The target is an HTH hxlR-type domain-containing protein from Bacteroidota.

Target sequence: MYGAVLKIIEMGTTTQIEPKINVRDNRSSCPISTSLEILGDNWSLILIRDLFLERTTFTDFSNSLENISSNILSDRINKLQNFNLINYRLHPNNRKVKQYYLTEAGIELYPVIYDLLIWGTKHLDMKFHPRLNDWYINNKNKNREDSIRCSILGYKKFKSVLLNY

Starting nanobody binder, numbered sequentially along the chain: QVQLVESGGGLVQPGGSLRLSCVASGFTISGIAMNWFRQAPGKEREFVAGVIDSYGFTYYADSVKGRFTVSRDDAKNTVYLQMNSLKPEDTGVYYCKRNEIPFEPALWGQGTQVTVSS

Backbone model:
Amino acid sequence: MYGAVLKIIEMGTTTQIEPKINVRDNRSSCPISTSLEILGDNWSLILIRDLFLERTTFTDFSNSLENISSNILSDRINKLQNFNLINYRLHPNNRKVKQYYLTEAGIELYPVIYDLLIWGTKHLDMKFHPRLNDWYINNKNKNREDSIRCSILGYKKFKSVLLNY
Amino acid sequence: QVQLVESGGGLVQPGGSLRLSCVASGFTISGIAMNWFRQAPGKEREFVAGVIDSYGFTYYADSVKGRFTVSRDDAKNTVYLQMNSLKPEDTGVYYCKRNEIPFEPALWGQGTQVTVSS
């Protein structure tokens, strides 16, 4: 039973209340440590990044630049789904295919991914993907909060199209 | 180098057809949603059609639904827009776009002109 958690939909607002995610075998009561029980592997945040890239199918995720194996991909999709960060619908053109999408909790990870990108660009001594430089040039003069808000709204618009098809 | 190049535009009479192509270079479109936009003189760019995945999930602006068909050929790294029953209000520059995403800017082609006039 979800208890007193209510889905509150106000006219003209996007605010919703979702059930809290339960992590049973967390190492401590620290929220950072507990979040890493979900996200603290090489793939989970990459999959969330790819969902923000509007990739939706297992096949799409398998074509990522990081070359995730199908066994790892399957495991990580199941993990993210079990922790209510992603969900799916059946593809309208092939009912054997799942189209995955971010939940509200999953969408709220965008600022974490954004800040990780900014931190990495600033502090890592490495050859970055050529398209990262293009992104940086186009976004270096944007306010952080505006950039995040626009990207989240863009994804929510895509999600609405996907789910209302 | 990363780019999108549109082709296939031209002058056509009302009721006619055109097929636009968009060839991607420097990245593979496989697994990436691809879109068409258009811009009429004096107006802002507007969404026309999109194809989300290799399974053919497509969506359209109401103004073109039933007349336009978007498709993709991932082996050729190409997106198509078949435009039928063209109207004067379809006149504009048609752009191929990959949407802005958290880590990469929106990628636009240079555009191809479509003119529908009698």
């Amino acid at each position: 039973m979800y208890g007193a958690v209510l889905k509150i939909i106000e006219m003209g607002t996007t605010t919703q209340i979702e059930p809290k995610i339960n992590v049973r075998d967390n190492r401590s009561s620290c929220p950072i440590s507990t979040s890493l029980e979900i996200l603290g592997d090489n793939w989970s945040l990459i999959l969330i990044r790819d969902l923000f890239l509007e990739r939706t199918t297992f096949t799409d995720f398998s074509n990522s630049l990081e070359n995730i194996s199908s066994n790892i991909l399957s495991d990580r999709i199941n993990k993210l789904q079990n922790f209510n960060l992603i969900n799916y619908r059946l593809h309208p053109n092939n009912r054997k295919v799942k189209q995955y999408y971010l939940t509200e909790a999953g969408i709220e990870l965008y600022p974490v991914i954004y800040d990780l990108l900014i931190w990495g660009t600033k502090h890592l001594d490495m050859k970055f993907h050529p398209r990262l430089n293009d992104w940086y040039i186009n976004n270096k003069n944007k306010n952080r909060e505006d950039s995040i808000r626009c990207s989240i709204l863009g994804y929510k618009k895509f999600k609405s199209v996907l789910l209302n098809y | 180098q990363v780019q999108l190049v549109e082709s296939g535009g031209g002058l056509v009479q009302p009721g006619g057809s055109l097929r636009l192509s968009c060839v991607a270079s420097g990245f593979t479109i496989s697994g990436i949603a691809m879109n068409w936009f258009r811009q009429a003189p004096g107006k802002e760019r507007e969404f026309v059609a999109g194809v989300i995945d290799s399974y053919g999930f497509t969506y359209y602006a109401d103004s073109v639904k039933g007349r336009f068909t978007v498709s993709r050929d991932d082996a050729k790294n190409t997106v198509y827009l078949q435009m039928n029953s063209l109207k004067p209000e379809d006149t504009g520059v048609y752009y191929c776009k990959r949407n802005e995403i958290p880590f990469e800017p929106a990628l636009w082609g240079q555009g191809t002109q479509v003119t529908v006039s009698s």

All structures and binding changes described here were predicted by computation, not observed in experiments.

## Mutant 1: A33P

The binder's Ala33, in CDR1, only grazed target Glu54. In the A33P variant, the predicted interaction was strengthened, making it the current lead. Proline rested against Glu54, probably helping through added contact or a stiffer backbone.

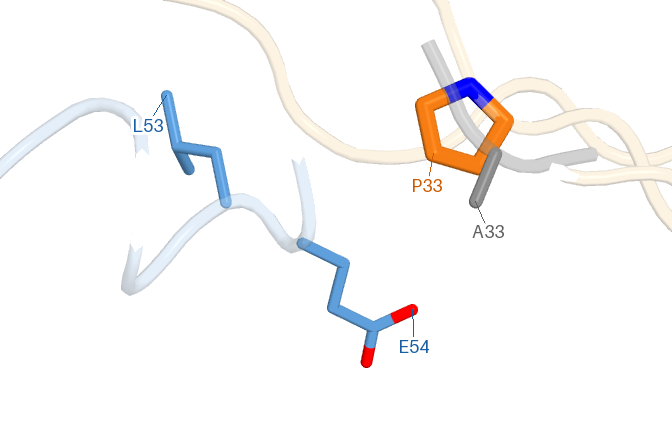
A33P, with the old side chain gray, the new one orange, and target Leu53 and Glu54 blue. The close-ups each come from a single predicted structure, whose polar contacts are dashed; the text goes by what most predictions agree on, which may be fewer bonds.

## Mutant 2: D53E/E104Y

In CDR2, Asp53 touched and hydrogen-bonded to target His91, while CDR3's Glu104 formed a salt bridge with target Arg131. D53E/E104Y sent predicted binding far below the current lead's. No reliable pose emerged, so either the longer acid or the missing salt bridge could have been responsible.

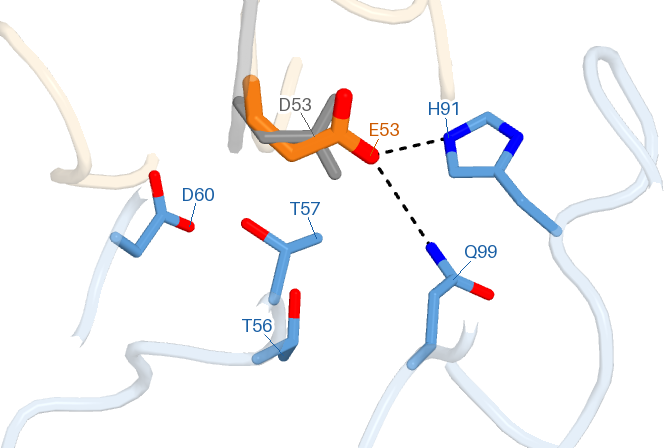
D53E beside target Asp60, His91 and Gln99.

## Mutant 3: D53Y/F57V

These edits replaced Asp53, the partner of target His91, and CDR2's Phe57, which lay against target His91, Pro92, Leu162 and Tyr165. Introducing them brought a steep decline in modelled binding, with no dependable placement. Tyrosine may have been too bulky, or valine too short.

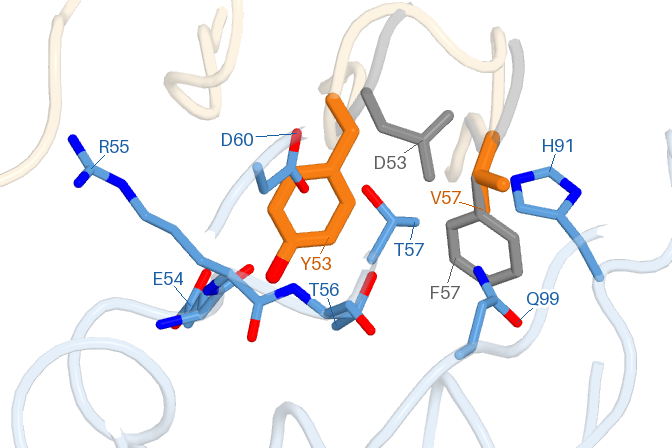
D53Y/F57V on the earlier design's pose, near target Asp60, His91 and Gln99.

## Mutant 4: I52V/F103H

Ile52 in CDR2 contacted target Phe158. Phe103 in CDR3 touched target Leu65 and His129 and shared a backbone hydrogen bond with Leu132. In the I52V/F103H variant, the computed interaction was stronger, and both edits were kept. Valine still reached Phe158, while histidine retained only Leu65. These contacts did not explain the gain.

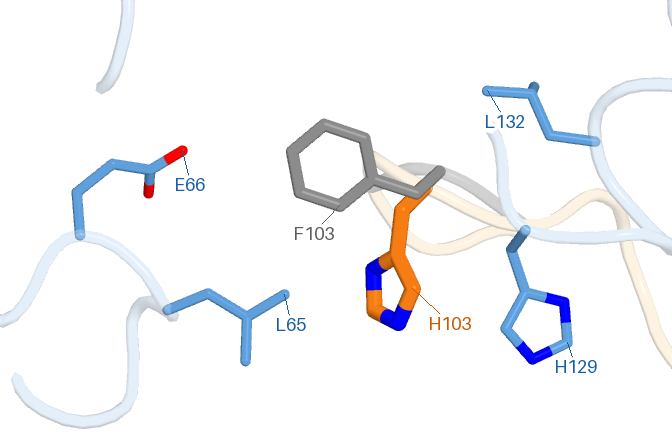
F103H beside target Leu65, His129 and Leu132.

## Mutant 5: D53E/L107F

The binder's Asp53 hydrogen-bonded to target His91, and CDR3's Leu107 just brushed target Arg131. With D53E/L107F, predicted binding was sharply down, and the pose was uncertain. Glutamate's extra carbon may have misplaced the hydrogen bond, though the new phenylalanine could also have interfered.

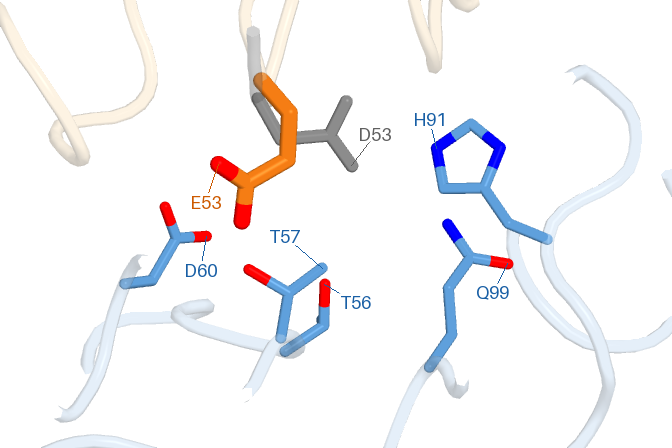
D53E on the earlier design's pose, near target Asp60, His91 and Gln99.

## Mutant 6: D53V/F57L

Aliphatic side chains replaced the binder's Asp53, bonded to target His91, and Phe57, set against target Pro92, Leu162 and Tyr165. The result was a large decline in expected binding and no credible complex. Valine's side chain cannot hydrogen-bond and leucine lacks a flat ring, so either edit could have hurt.

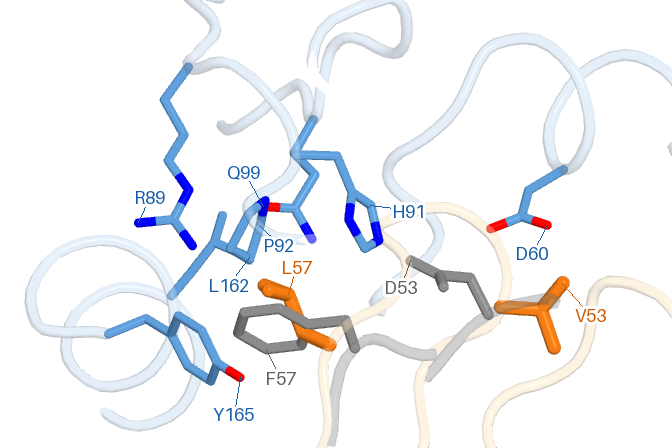
D53V/F57L on the earlier design's pose, near target His91, Pro92, Leu162 and Tyr165.

## Mutant 7: V52A/N99L

The binder's Val52 leaned on target Phe158, and CDR3's Asn99 hydrogen-bonded to target Glu54. In the V52A/N99L variant, the predicted interaction was greatly weakened, leaving no trustworthy pose. Alanine may have fallen short of Phe158, and leucine offered Glu54 no polar partner.

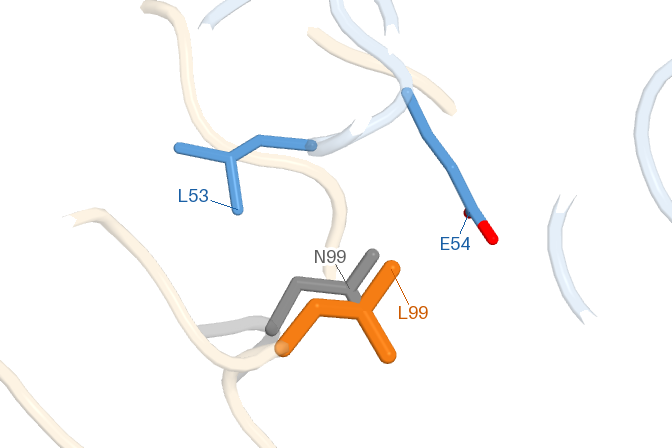
N99L on the earlier design's pose, near target Leu53 and Glu54.

## Mutant 8: V52I

This edit returned the binder's Val52, against target Phe158, to its original isoleucine. Modelled binding was down compared with the current lead. Isoleucine still touched Phe158, so its extra methyl group perhaps fitted less comfortably. The reversal suggested that valine had contributed to the gain in mutant 4.

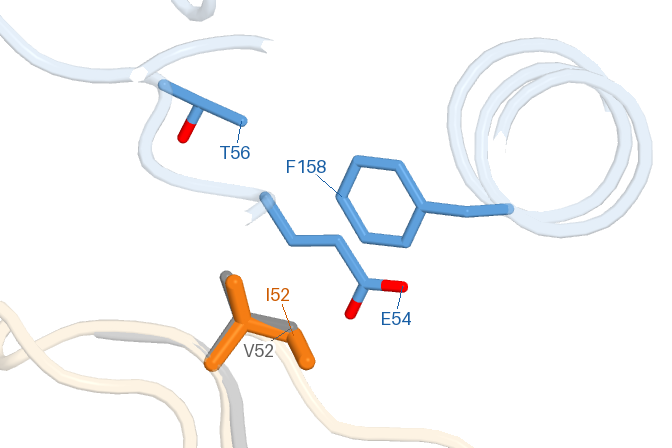
V52I beside target Glu54, Thr56 and Phe158.

## Mutant 9: D53R/Y59F

Within CDR2, Asp53 bonded to target His91 and Tyr59 contacted target Val161. Introducing D53R/Y59F produced a severe drop in predicted binding, and the binder could not be placed reliably. The bulky charge reversal seemed a likelier cause than the lost hydroxyl, but neither was tried alone.

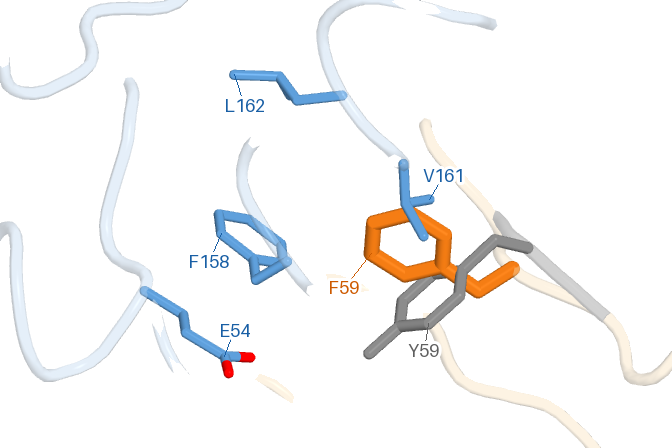
Y59F on the earlier design's pose, near target Phe158, Val161 and Leu162.

## Mutant 10: Y55V/F57L

CDR2's Tyr55 nestled against target Thr57, His91 and Val97, with a hydrogen bond to Thr59 and a backbone one to Asn93. The binder's Phe57 covered target Pro92, Leu162 and Tyr165. In the Y55V/F57L variant, the computed interaction was much weaker, with no clear pose. Removing both rings probably cost too much contact surface.

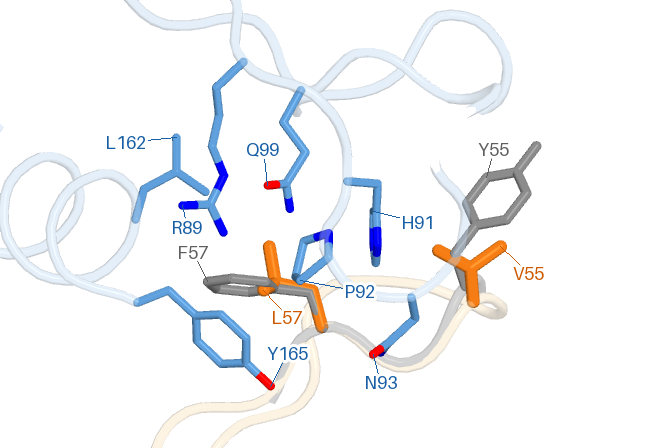
Y55V/F57L on the earlier design's pose, near target His91, Pro92, Asn93 and Tyr165.

## Mutant 11: Y55E

Here only the binder's Tyr55 changed, removing the ring that met target Thr57, His91 and Val97 and bonded to Thr59. Y55E put predicted binding far below the current lead's. No convincing complex formed, suggesting that a flexible acid was a poor substitute for the broad aromatic side chain.

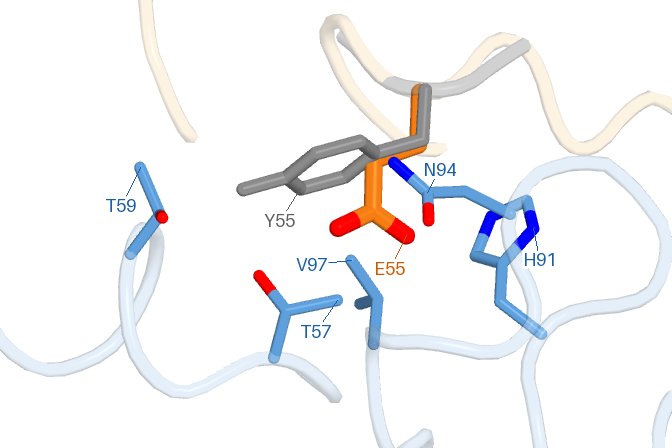
Y55E on the earlier design's pose, near target Thr57, Thr59, His91 and Val97.

## Mutant 12: P33A/L107I

The binder's Pro33 sat against target Glu54, while Leu107 scarcely reached target Arg131. Introducing P33A/L107I led to a large fall in modelled binding and an unresolved pose. That fitted proline's earlier benefit, although isoleucine may have shared the blame.

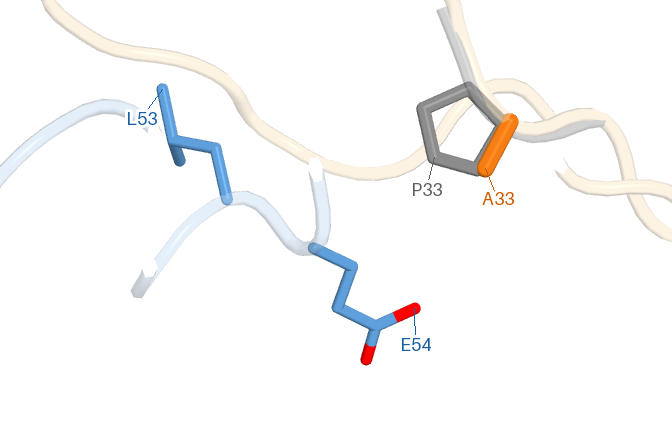
P33A on the earlier design's pose, near target Leu53 and Glu54.

## Mutant 13: Y59I/H103T

On the binder, Tyr59 touched target Val161 and His103 touched target Leu65. In the Y59I/H103T variant, the predicted interaction was strengthened, and it became the current lead. Ile59 reached both Phe158 and Val161 on the target, while Thr103 stayed on Leu65, now joined by the binder's Pro102. Isoleucine may have suited its hydrophobic patch, or the smaller threonine may have let CDR3 settle closer.

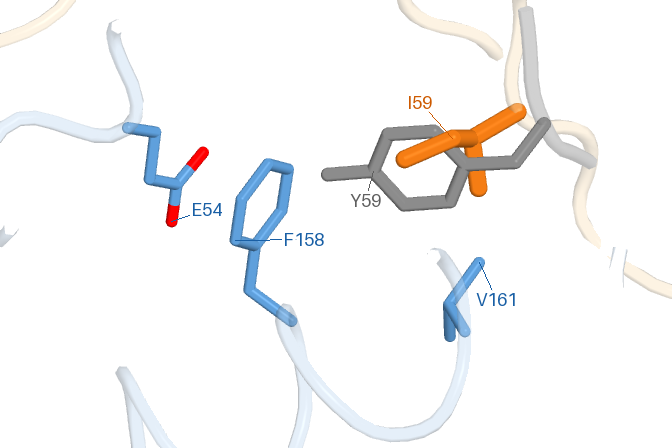
Y59I beside target Glu54, Phe158 and Val161.

## Mutant 14: Y55E/L107K

The binder's Tyr55 still engaged target Thr57, Thr59, His91, Asn93 and Val97, and Leu107 skimmed target Arg131. With Y55E/L107K, expected binding was down against the current lead.

Glu55 kept His91, Val97 and the Asn93 backbone bond and added a hydrogen bond to target Asn94, but lost Thr57 and Thr59. Lys107 found no lasting partner, and the binder's Ala106 lost its backbone bond to Arg131. One new bond apparently could not repay those losses.

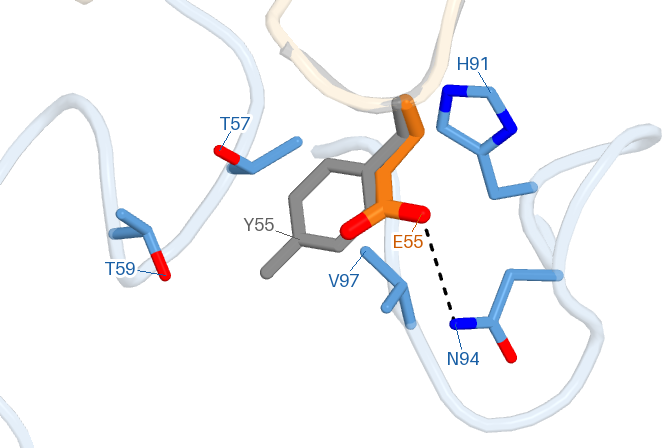
Y55E beside target Thr59, His91, Asn94 and Val97.

## Mutant 15: E100R

CDR3's Glu100 rested on target Leu53. Introducing E100R gave essentially no shift in predicted binding, so the current lead stayed. Arginine also lay on Leu53, and the binder's framework Phe47 picked up target Tyr2. The Leu53 contact probably relied on the side chain's hydrocarbon stem more than its charge.

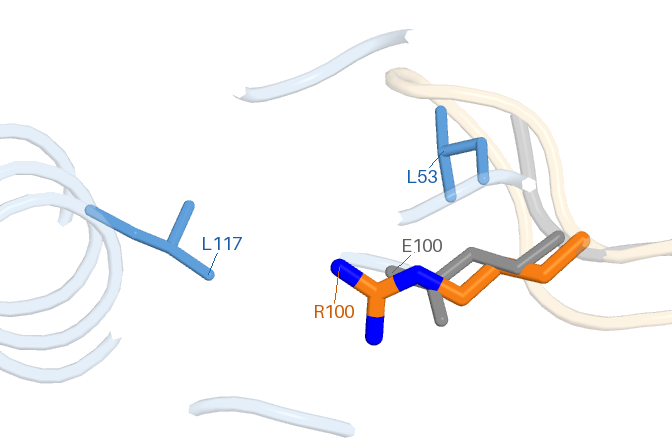
E100R beside target Leu53 and Leu117.

## Mutant 16: F57I

The binder's Phe57 spanned target Pro92, Leu162 and Tyr165. In the F57I variant, the modelled interaction was drastically weakened, with no reliable pose. As a lone edit, this implied that hydrophobicity was not enough and that the ring's shape or reach mattered.

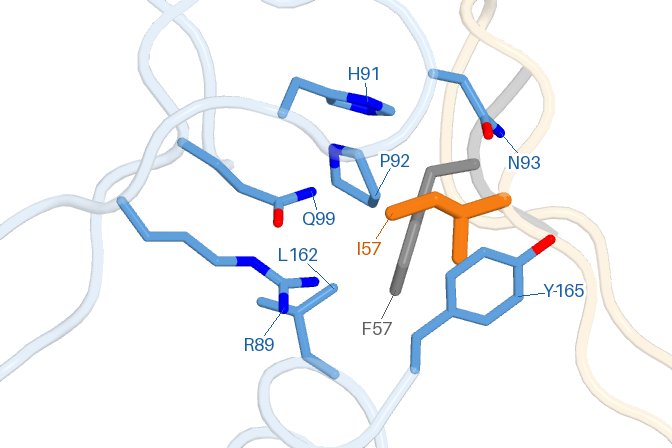
F57I beside target Pro92, Leu162 and Tyr165.

## Mutant 17: E100R/A106P

In CDR3, Glu100 touched target Leu53 and Ala106 made a backbone hydrogen bond to target Arg131. With E100R/A106P, predicted binding was up, and both edits entered the current lead.

Arg100 now reached target Trp135 and Tyr136 as well as Leu53. Pro106 traded the hydrogen bond for contact with Trp135, and the binder's Pro105 gained target His129. Since E100R alone had been neutral, proline likely made the difference, either directly or by shaping the loop so arginine could reach the aromatic residues.

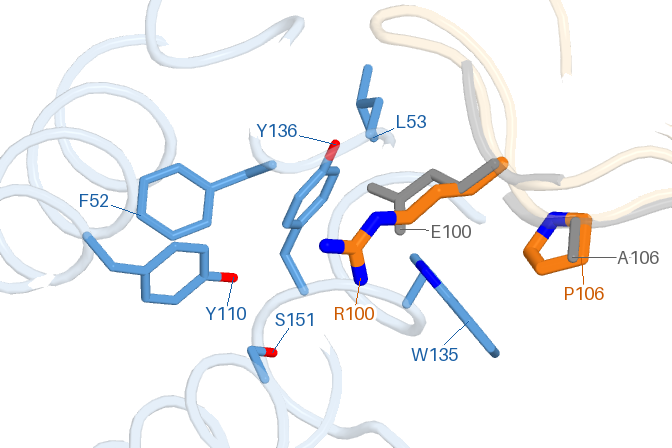
E100R/A106P beside target Leu53, Trp135 and Tyr136.

## Mutant 18: F57L/R100I

The binder's Phe57 contacted target Pro92, Leu162 and Tyr165, and Arg100 lay along target Leu53, Trp135 and Tyr136. Introducing F57L/R100I brought a steep decline in computed binding.

Leu57 kept Pro92 and Tyr165 but exchanged Leu162 for target His91, while Ile100 lost Leu53. Elsewhere on the binder, Asp53 added packing against His91 and Glu104 left target His129. Both shorter side chains seemed unable to span their patches, though their effects could not be separated.

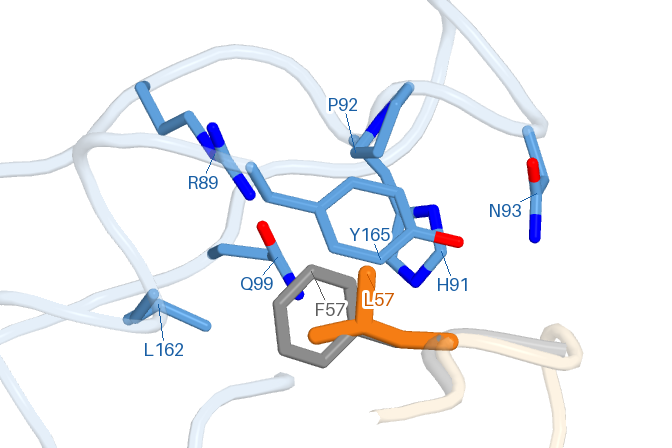
F57L beside target His91, Pro92, Leu162 and Tyr165.

## What this target wants

The best design was mutant 17, carrying A33P/I52V/Y59I/E100R/F103T/A106P. It was predicted to bind far better than the starting nanobody, with a confidently modelled interface.

Final sequence: QVQLVESGGGLVQPGGSLRLSCVASGFTISGIPMNWFRQAPGKEREFVAGVVDSYGFTIYADSVKGRFTVSRDDAKNTVYLQMNSLKPEDTGVYYCKRNRIPTEPPLWGQGTQVTVSS

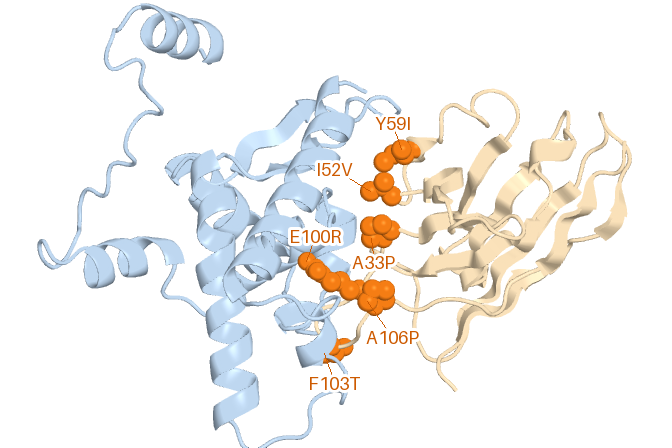
The final complex, with the target pale blue, the binder pale orange, and side chains that differ from the start as orange spheres.

The predictions favored two aromatic anchors in the binder's CDR2: Tyr55 against target Thr57, His91 and Val97, with its hydrogen bond to Thr59, and Phe57 across target Pro92, Leu162 and Tyr165. Between them, Asp53 supplied a short acidic partner for His91. Every mutant replacing it fared far worse, although each carried a second edit. Compact hydrophobic residues suited the flanks, with Val52 on target Phe158 and Ile59 on target Val161.

Around target Glu54, the favored binder offered a rigid Pro33 and a hydrogen-bonding Asn99. Further along CDR3, it placed Pro102 and a small Thr103 on target Leu65, and the long Arg100 with Pro105 and Pro106 around target Trp135. Ile59 and Thr103 were supported only as a pair, and Arg100 showed a gain only alongside Pro106.

The predictions argued against an acid at binder position 55, aliphatic replacements at 57 and enlarging Val52 to isoleucine. With less certainty, they also discouraged giving up Pro33, Asp53 or Asn99.